The starting design was an antibody Fv that sat against a largely helical patch of its target, a polyketide cyclase from the Terrabacteria group.

Target sequence: MIHVEVRIDIERPAGELFAYLEDAENNTSWLKGMRSARWTSPRPIAVGSTYEQRSHFLGRDIQTSFEVTRLEPGRLVTIESREGSSFPITVTRQVEPDGEGRSRVTEIVDGDASGFYSLATPLLRRMVKRNIQRDYGTLKRLLEG

Starting design: VH: QVQLQESGPGLVAPSQSLSITCTVSGFSLTSYAVNWVRQPPGKGLEWLGMIWYGGSTGYNSALKSRLSISKDNSKSQVFLKMNSLHTDDTARYYCARMRRHALDYWGQGTTVTVSS VL: DIVLTQSPASLSASVGETVTITCRASGNVGFNLAWYQQKQGKSPQLLVYYVDRLADGVPSRFSGSGSGTQYSLKINSLQPDDFGSYYCQHINFRSSTFGGGTKLEIK

Modelled complex:
């Protein structure tokens, strides 16, 4: 089981930042290896909303079907993998105001992918953490630019 | 059913301002971004700008100083304003809905002619 | 800013032929690359999004491919309805650009 937590400050108001982050169809703009993401439920995004994504990480193609299991508008969203996904994964994204025009994002990832990759858990955890940090660096540059 | 319809002035004098309204139905402006695109006669497509569901905007860098995009979510309307018109701004102007980083529904466009 | 260079600018082909239109990006655009068809006097219509995903109702004789800075639209077994102009597009958070277009004419 992998547990990773990453925090980053982004110079955007929390409402705008959260609106961008909660829409999974934006993931192709900032998550490396994200080939497609598509909501399979109607908008607006709510608890019970579902989406599918295809990505590539560490030499493997990944198919994940996610469901929104927790949503606090403007502040927090949790997505959890559904049956048929390549491996179990839960992602929580939290946004807090952190001064005028600035916000802090906390991403928490819980996943069970060591068997999928045939990698030791501590190594995989480190690789996942570095990848998340790089992706949020991309997001910061994208939204601040 | 998703629809977008542009409404504009038709003929405008040089140096004046252009205002075009995009009225949408079948979707909410709080759930989708809208883009503006123009096409001069016999020419290709030129992206003008966009407004996101949260209100953030982006503009074509060559035109940014003359463009403003706003919206009224409750009226399902998106507005394009362009100042200091030139005859080169003569074009068909489109609004289009964005989803998955592509423009999946387009209005039929409205022609704006900039002429004395 | 990203610049998209389409080639060829114009192309003549016969019904039943297979054609390929290319789009070269000045920087890496990843998977956010779309293709549009525009028939004379009509609004553009989405054909392909995410490089290789067909929009609803688009025939399977259309296909998209590419990665990084090189992208292609392939049309197998051209039909009379396929003649018109084709554009690629990249959209990012605050910016977008279209390719210059490719006019596909009947030979």
């Amino acid at each position: 089981m992998i547990h990773v937590e990453v925090r980053i400050d982004i110079e955007r108001p929390a409402g705008e930042l959260f609106a961008y982050l909660e829409d999974a169809e934006n993931n192709t703009s900032w998550l490396k290896g994200m080939r497609s993401a598509r909501w399979t439920s109607p908008r607006p995004i709510a608890v019970g909303s579902t989406y599918e994504q295809r990505s590539h990480f560490l030499g493997r193609d990944i198919q994940t079907s996610f469901e929104v299991t927790r949503l606090e508008p403007g502040r927090l969203v949790t997505i959890e993998s559904r049956e048929g996904s390549s491996f179990p994964i839960t992602v929580t994204r939290q946004v807090e105001p952190d001064g005028e025009g600035r916000s802090r994002v906390t991403e928490i990832v819980d996943g069970d992918a060591s068997g999928f990759y045939s990698l030791a858990t501590p190594l995989l955890r480190r690789m996942v953490k570095r990848n998340i940090q790089r992706d949020y660096g991309t997001l910061k540059r994208l939204l601040e630019g | 059913q998703v629809q977008l319809q542009e409404s504009g002035p038709g003929l405008v004098a040089p140096s004046q301002s252009l205002s075009i309204t995009c009225t949408v139905s079948g979707f909410s402006l709080t759930s989708y971004a809208v883009n503006w695109v123009r096409q001069p006669p016999g020419k290709g497509l030129e992206w003008l700008g966009m407004i996101w569901y949260g209100g953030s905007t982006g503009y074509n860098s060559a035109l940014k100083s003359r463009l403003s995009i706003s919206k009224d979510n409750s009226k399902s309307q998106v507005f394009l304003k362009m100042n200091s018109l030139h005859t080169d701004d003569t074009a068909r102007y489109y609004c289009a809905r964005m989803r998955r980083h592509a423009l999946d529904y387009w209005g039929q466009g409205t022609t704006v002619t900039v002429s004395s | 800013d990203i610049v998209l260079t389409q080639s060829p600018a114009s192309l003549s082909a016969s019904v039943g032929e297979t054609v390929t239109i290319t789009c070269r990006a000045s920087g890496n655009v990843g998977f956010n690359l779309a293709w549009y068809q525009q028939k004379q006097g009509k609004s553009p219509q989405l054909l392909v999004y995410y490089v290789d995903r067909l929009a609803d109702g688009v025939p399977s004789r259309f296909s998209g491919s590419g990665s990084g800075t090189q992208y292609s639209l392939k049309i197998n077994s051209l039909q009379p309805d396929d003649f018109g102009s084709y554009y690629c597009q990249h959209i990012n958070f605050r910016s977008s650009t279209f390719g210059g277009g490719t006019k596909l004419e009947i030979k």

All structures and binding effects described here were predicted by computation rather than measured. Numbering runs sequentially along each chain, not by an antibody scheme.

Heavy-chain Trp52 and light-chain Phe93 both rested against the target's Tyr20, while heavy-chain Arg99 formed a salt bridge with the target's Glu25. Heavy-chain Arg99, heavy-chain Arg100 and light-chain Arg94 lay near the target's Arg43, Arg38 and Arg12, respectively. This was the first working design, the one each mutant was built from and compared with until a better one replaced it.

Alanine in place of light-chain Phe93 produced far looser predicted binding. The ring, in CDR-L3, had lain against the target's Tyr20 and Leu143, and the mutant could not be placed reliably. A methyl group probably left too much of this hydrophobic patch uncovered.

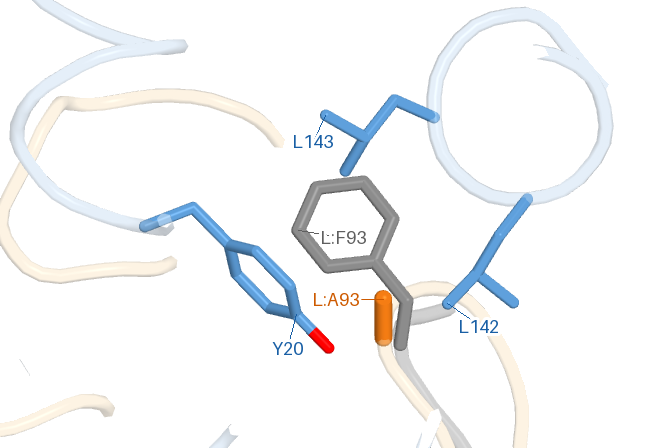
Alanine in place of light-chain Phe93, with the old side chain gray, the new one orange, and target Tyr20, Leu142 and Leu143 blue. Only one of the repeated predictions is pictured each time, with dashes for its possible hydrogen bonds; a bond that most other predictions lack is treated as absent in the text.

When proline was put in place of heavy-chain Tyr53, predicted binding fell sharply. This CDR-H2 tyrosine had touched the target's Ala19 and hydrogen-bonded to its Asn26. No dependable pose emerged, perhaps because proline both removes the hydroxyl and constrains the loop.

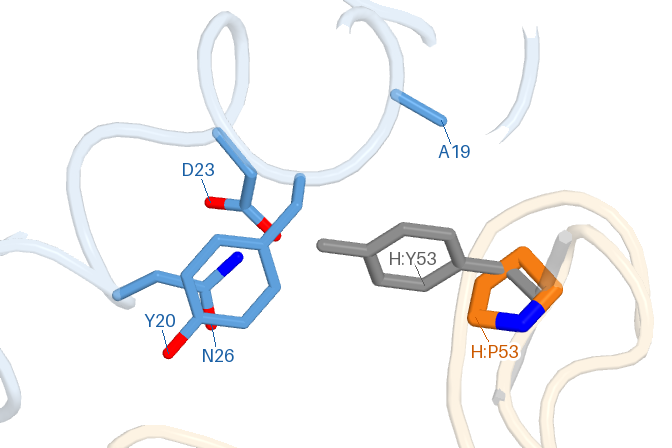
Proline in place of heavy-chain Tyr53, overlaid on the earlier pose beside target Ala19, Tyr20, Asp23 and Asn26.

With leucine in place of light-chain Tyr50, modelled binding was much worse. The CDR-L2 tyrosine had hydrogen-bonded to the target's Glu25 backbone and leaned on its Thr28. Leucine's side chain cannot make that bond, which may explain the mutant's uncertain placement.

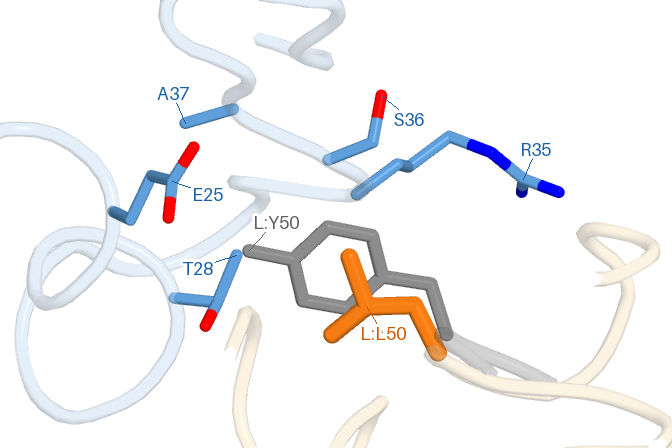
Leucine in place of light-chain Tyr50, overlaid on the earlier pose beside target Glu25 and Thr28.

Histidine in place of light-chain Tyr49 was expected to weaken the complex greatly. This framework tyrosine had no steady contact with the target and the mutant had no reliable pose, so the contacts did not explain the loss.

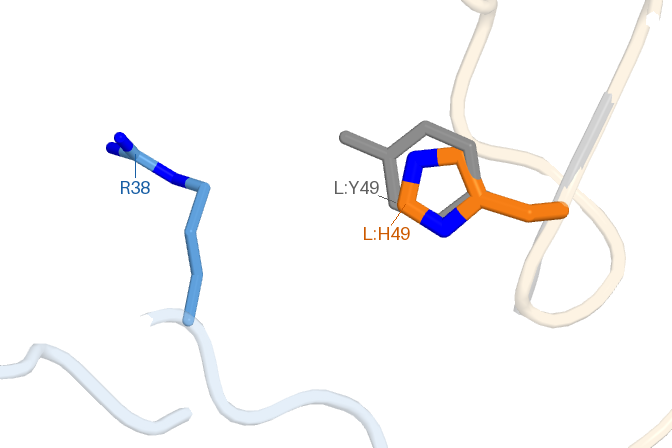
Histidine in place of light-chain Tyr49, overlaid on the earlier pose beside target Arg38.

A mutant with histidine in place of heavy-chain Arg100 and leucine in place of light-chain Arg94 was predicted to associate more readily. In CDR-H3, the histidine kept contact with the target's Glu25, added a hydrogen bond to it, and settled against the target's Arg38, where arginine had brought a like charge. The leucine removed a positive charge near the target's Arg12 but made no lasting contact. Reduced repulsion was plausible, though this pair alone could not assign the credit. Both substitutions entered the working design.

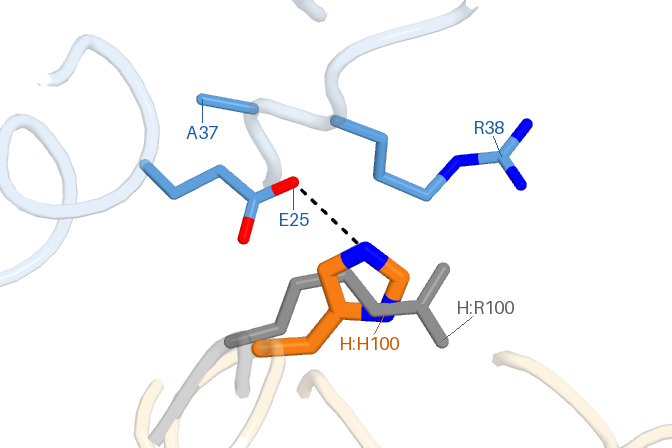
Histidine in place of heavy-chain Arg100, with target Glu25, Ala37 and Arg38.

With glutamine in place of light-chain Tyr49, the modelled binder appeared to hold far less tightly. Tyrosine had only grazed the target's Arg38, and glutamine made no steady contact. So small a difference explained little; the tyrosine may instead have supported neighbouring loops in a way neither replacement could.

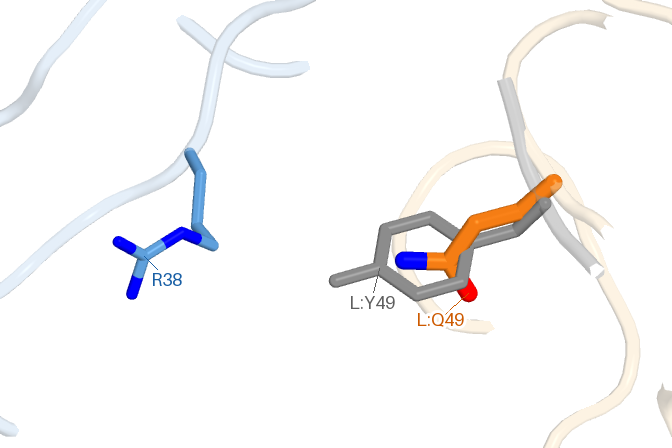
Glutamine in place of light-chain Tyr49, with target Arg38.

Tyrosine in place of light-chain Phe31, together with arginine in place of light-chain Asn32, produced much looser predicted binding. In CDR-L1, phenylalanine had covered the target's Gly33, Met34 and Arg35, while asparagine had hydrogen-bonded to its Thr28 and Ser29. The mutant had no convincing pose. Arginine may have been too long, but either substitution could have been responsible.

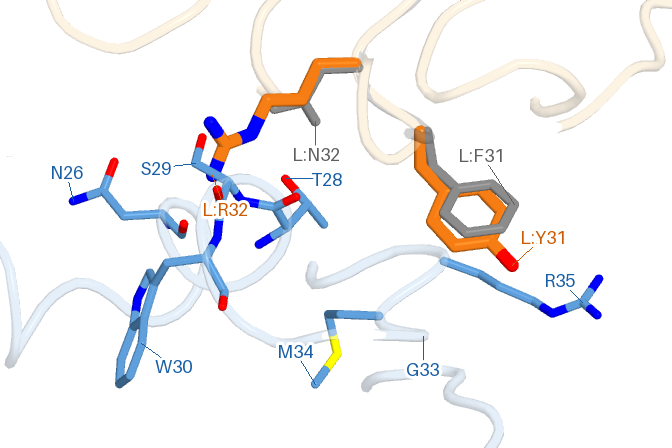
Tyrosine and arginine in place of light-chain Phe31 and Asn32, overlaid on the earlier pose beside target Thr28, Ser29, Met34 and Arg35.

When aspartate was put in place of light-chain Asn32, predicted binding went up. Nearly identical in shape, aspartate kept the hydrogen bonds to the target's Thr28 and Ser29 and added one to the latter's backbone. Its carboxylate was probably a better acceptor for these donors. Among other shifts, light-chain Tyr50 recovered its bond to the target's Glu25 backbone, which the previous working design had lacked. The substitution was carried forward.

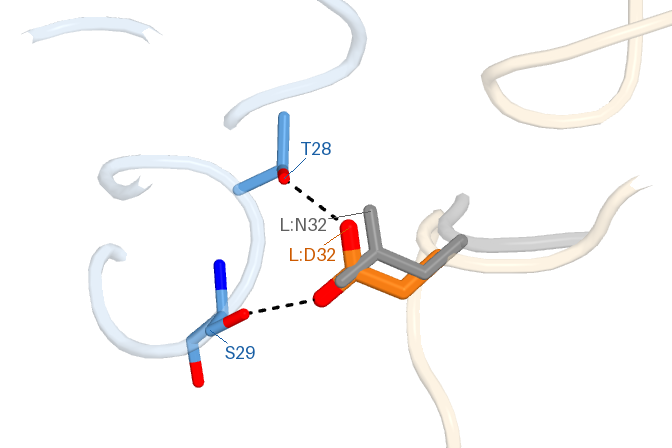
Aspartate in place of light-chain Asn32, with target Thr28 and Ser29.

With glutamate in place of light-chain Tyr50, computed binding was far worse. By now the tyrosine bonded to the target's backbone at both Glu25 and Ala37 and lay against its Thr28, Ser36 and Ala37. Glutamate gave no trustworthy pose, presumably because it offered neither a flat ring nor a hydrogen-bond donor.

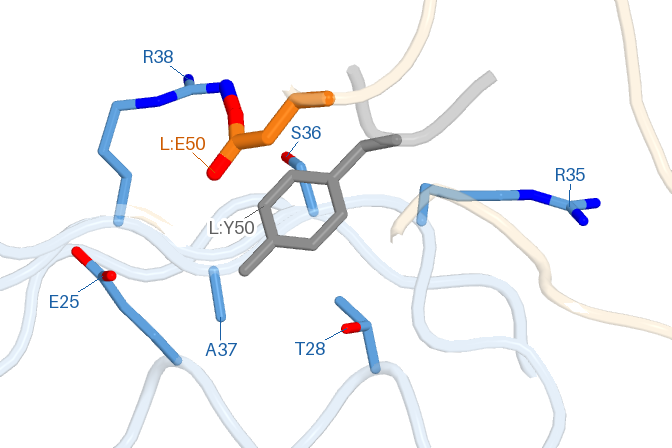
Glutamate in place of light-chain Tyr50, with target Glu25, Thr28, Ser36 and Ala37.

Serine in place of light-chain Asp52 was expected to weaken the complex severely. This CDR-L2 aspartate had formed a salt bridge with the target's Arg54. Neutral serine cannot supply that pairing, a likely reason the mutant's placement became uncertain.

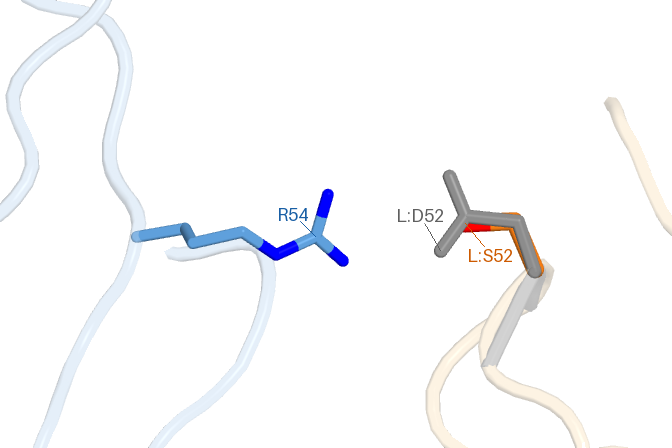
Serine in place of light-chain Asp52, overlaid on the earlier pose beside target Arg54.

The mutant with alanine in place of light-chain Asp32 was predicted to associate far less readily. It could not be positioned with confidence, and a methyl group cannot accept hydrogen bonds from the target's Thr28 and Ser29. Being small was apparently not enough here.

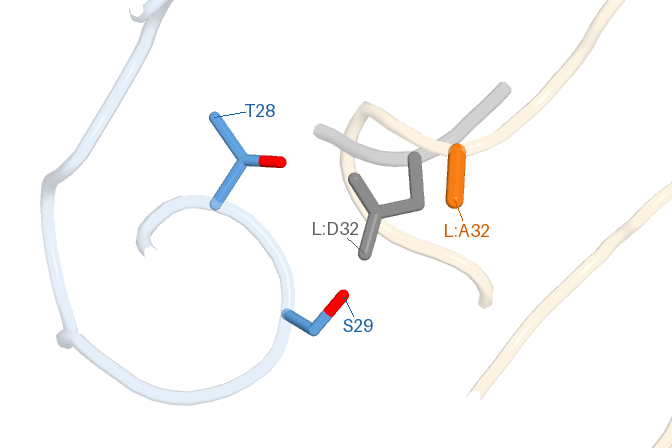
Alanine in place of light-chain Asp32, with target Thr28 and Ser29.

With alanine in place of heavy-chain Ser31 and lysine in place of light-chain Asp52, the modelled binder appeared to hold much less tightly. The CDR-H1 serine had touched the target's Arg43 and made a backbone hydrogen bond to it, while the aspartate had paired with the target's Arg54. No reliable pose remained. Charge reversal beside that arginine was the likelier cause, given the earlier loss on removing this aspartate, but neither substitution was tested alone.

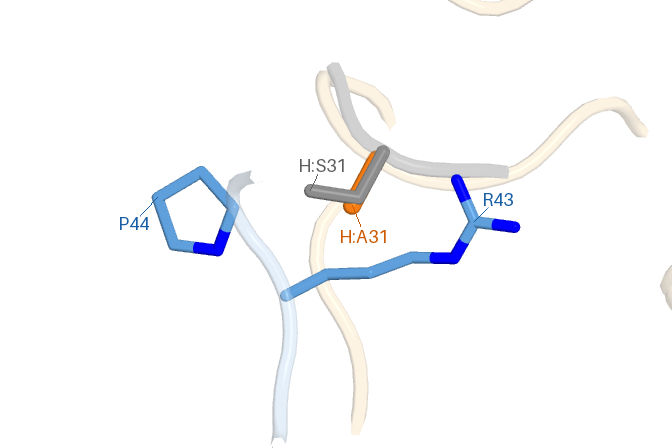
Alanine in place of heavy-chain Ser31, overlaid on the earlier pose beside target Arg43 and Pro44.

Lysine in place of light-chain Tyr50 produced far looser predicted binding. No dependable arrangement replaced the tyrosine's bonds to the target's Glu25 and Ala37. Aliphatic, acidic and basic replacements had all fared poorly, suggesting that the site favored a ring and hydroxyl together.

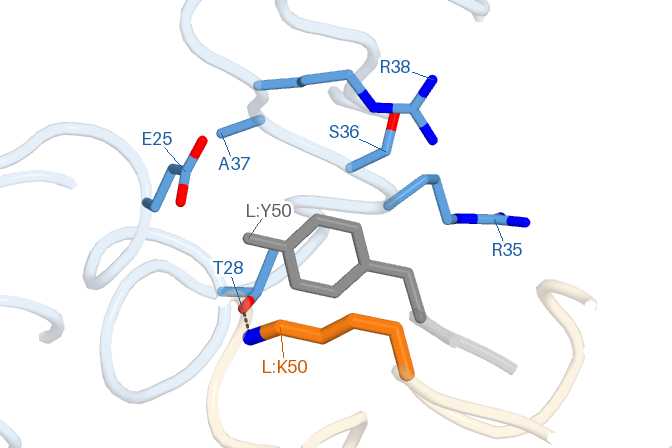
Lysine in place of light-chain Tyr50, with target Glu25, Thr28, Ser36 and Ala37.

When aspartate was put in place of heavy-chain Ser31 and asparagine in place of heavy-chain Arg99, predicted binding went down. Aspartate retained the contacts with the target's Arg43 and also reached its Pro44. Asparagine, in CDR-H3, only brushed the target, giving up the salt bridge to its Glu25 and a hydrogen bond to its Trp39 backbone. Those losses may have outweighed the added contact, although the two effects were not separated.

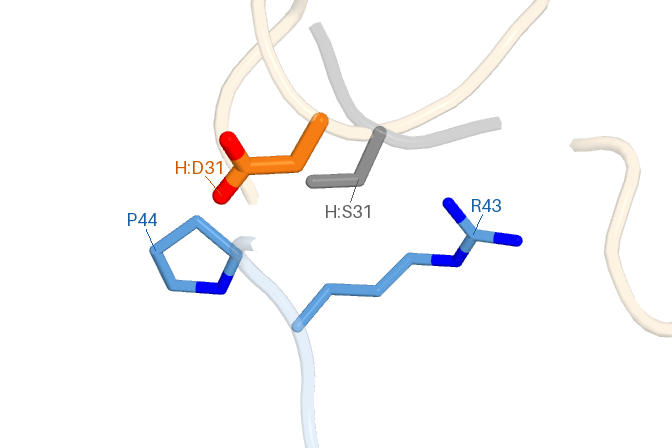
Aspartate in place of heavy-chain Ser31, with target Arg43 and Pro44.

With valine in place of light-chain Phe93, computed binding was much worse. Valine still touched the target's Tyr20, Leu142 and Leu143 but no longer reached its Arg12. Elsewhere, heavy-chain Arg99 lost its bonds to the target's Glu25 and Trp39. Hydrophobicity alone seemed insufficient, and the ring's bulk may have helped seat the wider interface.

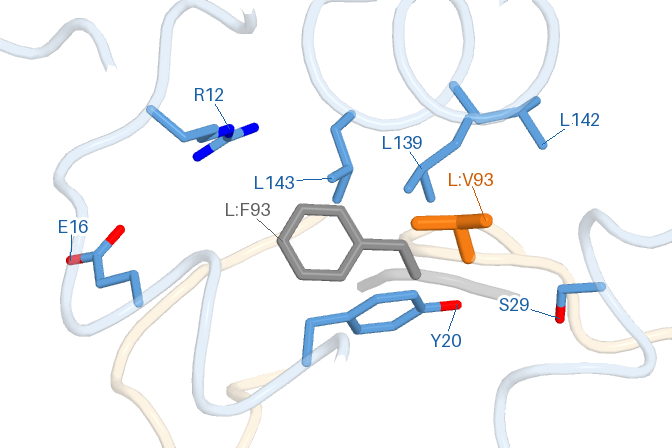
Valine in place of light-chain Phe93, with target Arg12, Tyr20, Leu142 and Leu143.

Arginine in place of light-chain Leu94 was expected to strengthen the complex. Where leucine had found no steady partner, the longer arginine lay against the target's Leu142 and Gly145, and heavy-chain Tyr53 regained a hydrogen bond to the target's Asn26. This return to the starting residue joined the working design. It suggested that heavy-chain His100 had driven the earlier paired gain, though the background had since changed.

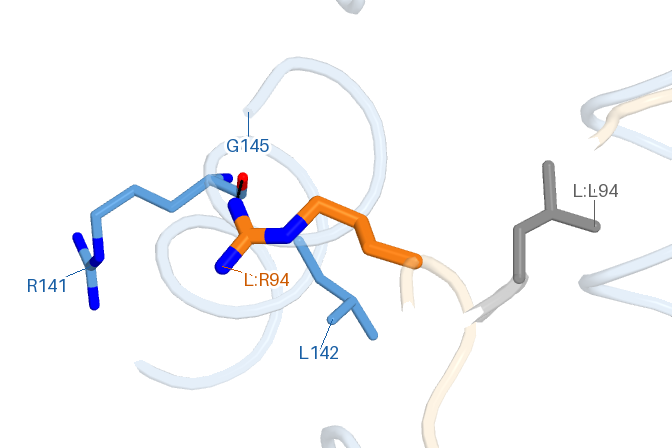
Arginine in place of light-chain Leu94, with target Arg141, Leu142 and Gly145.

A mutant with histidine in place of light-chain Asp32 and tryptophan in place of light-chain Phe93 was predicted to associate far less readily. Aspartate had bonded to the target's Thr28 and Ser29, and phenylalanine had fitted among its Arg12, Tyr20, Leu142 and Leu143. Either larger side chain might have crowded its site, but without a reliable pose the cause stayed open.

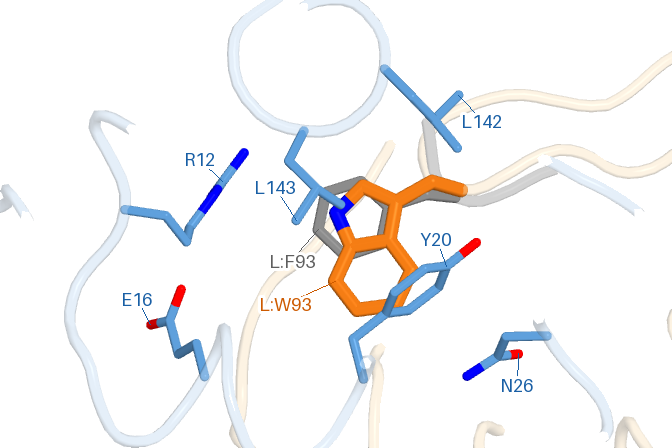
Tryptophan in place of light-chain Phe93, overlaid on the earlier pose beside target Arg12, Tyr20, Leu142 and Leu143.

The best design overall differed from the start only by histidine in place of heavy-chain Arg100 and aspartate in place of light-chain Asn32. Its predicted binding was far better than the starting design's, and its interface was modelled with confidence.

Final design: VH: QVQLQESGPGLVAPSQSLSITCTVSGFSLTSYAVNWVRQPPGKGLEWLGMIWYGGSTGYNSALKSRLSISKDNSKSQVFLKMNSLHTDDTARYYCARMRHHALDYWGQGTTVTVSS VL: DIVLTQSPASLSASVGETVTITCRASGNVGFDLAWYQQKQGKSPQLLVYYVDRLADGVPSRFSGSGSGTQYSLKINSLQPDDFGSYYCQHINFRSSTFGGGTKLEIK

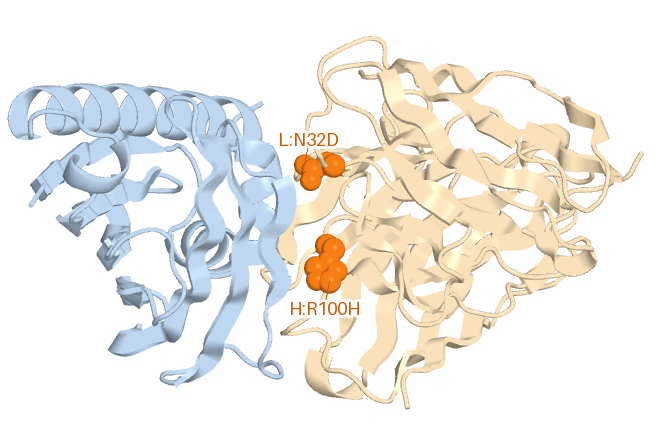
The final complex, with the target pale blue, the binder pale orange, and side chains that differ from the start as orange spheres.

Against this target, the predictions favored two aromatic anchors: light-chain Phe93 on the target's Tyr20, Leu142 and Leu143, and light-chain Tyr50 bonded to its backbone at Glu25 and Ala37. They also favored keeping heavy-chain Tyr53 and, for less obvious reasons, light-chain Tyr49. The preferred polar partners were a short acceptor, light-chain Asp32, for the target's Thr28 and Ser29, and an acid, light-chain Asp52, for its Arg54. The long light-chain Arg94 suited the target's C-terminal end. On less direct evidence, heavy-chain Arg99 and His100 suited the target's Glu25, with histidine sparing its Arg38 an adjacent positive charge. The predictions argued against shrinking or removing the aromatic rings and against breaking the salt bridges or these hydrogen bonds.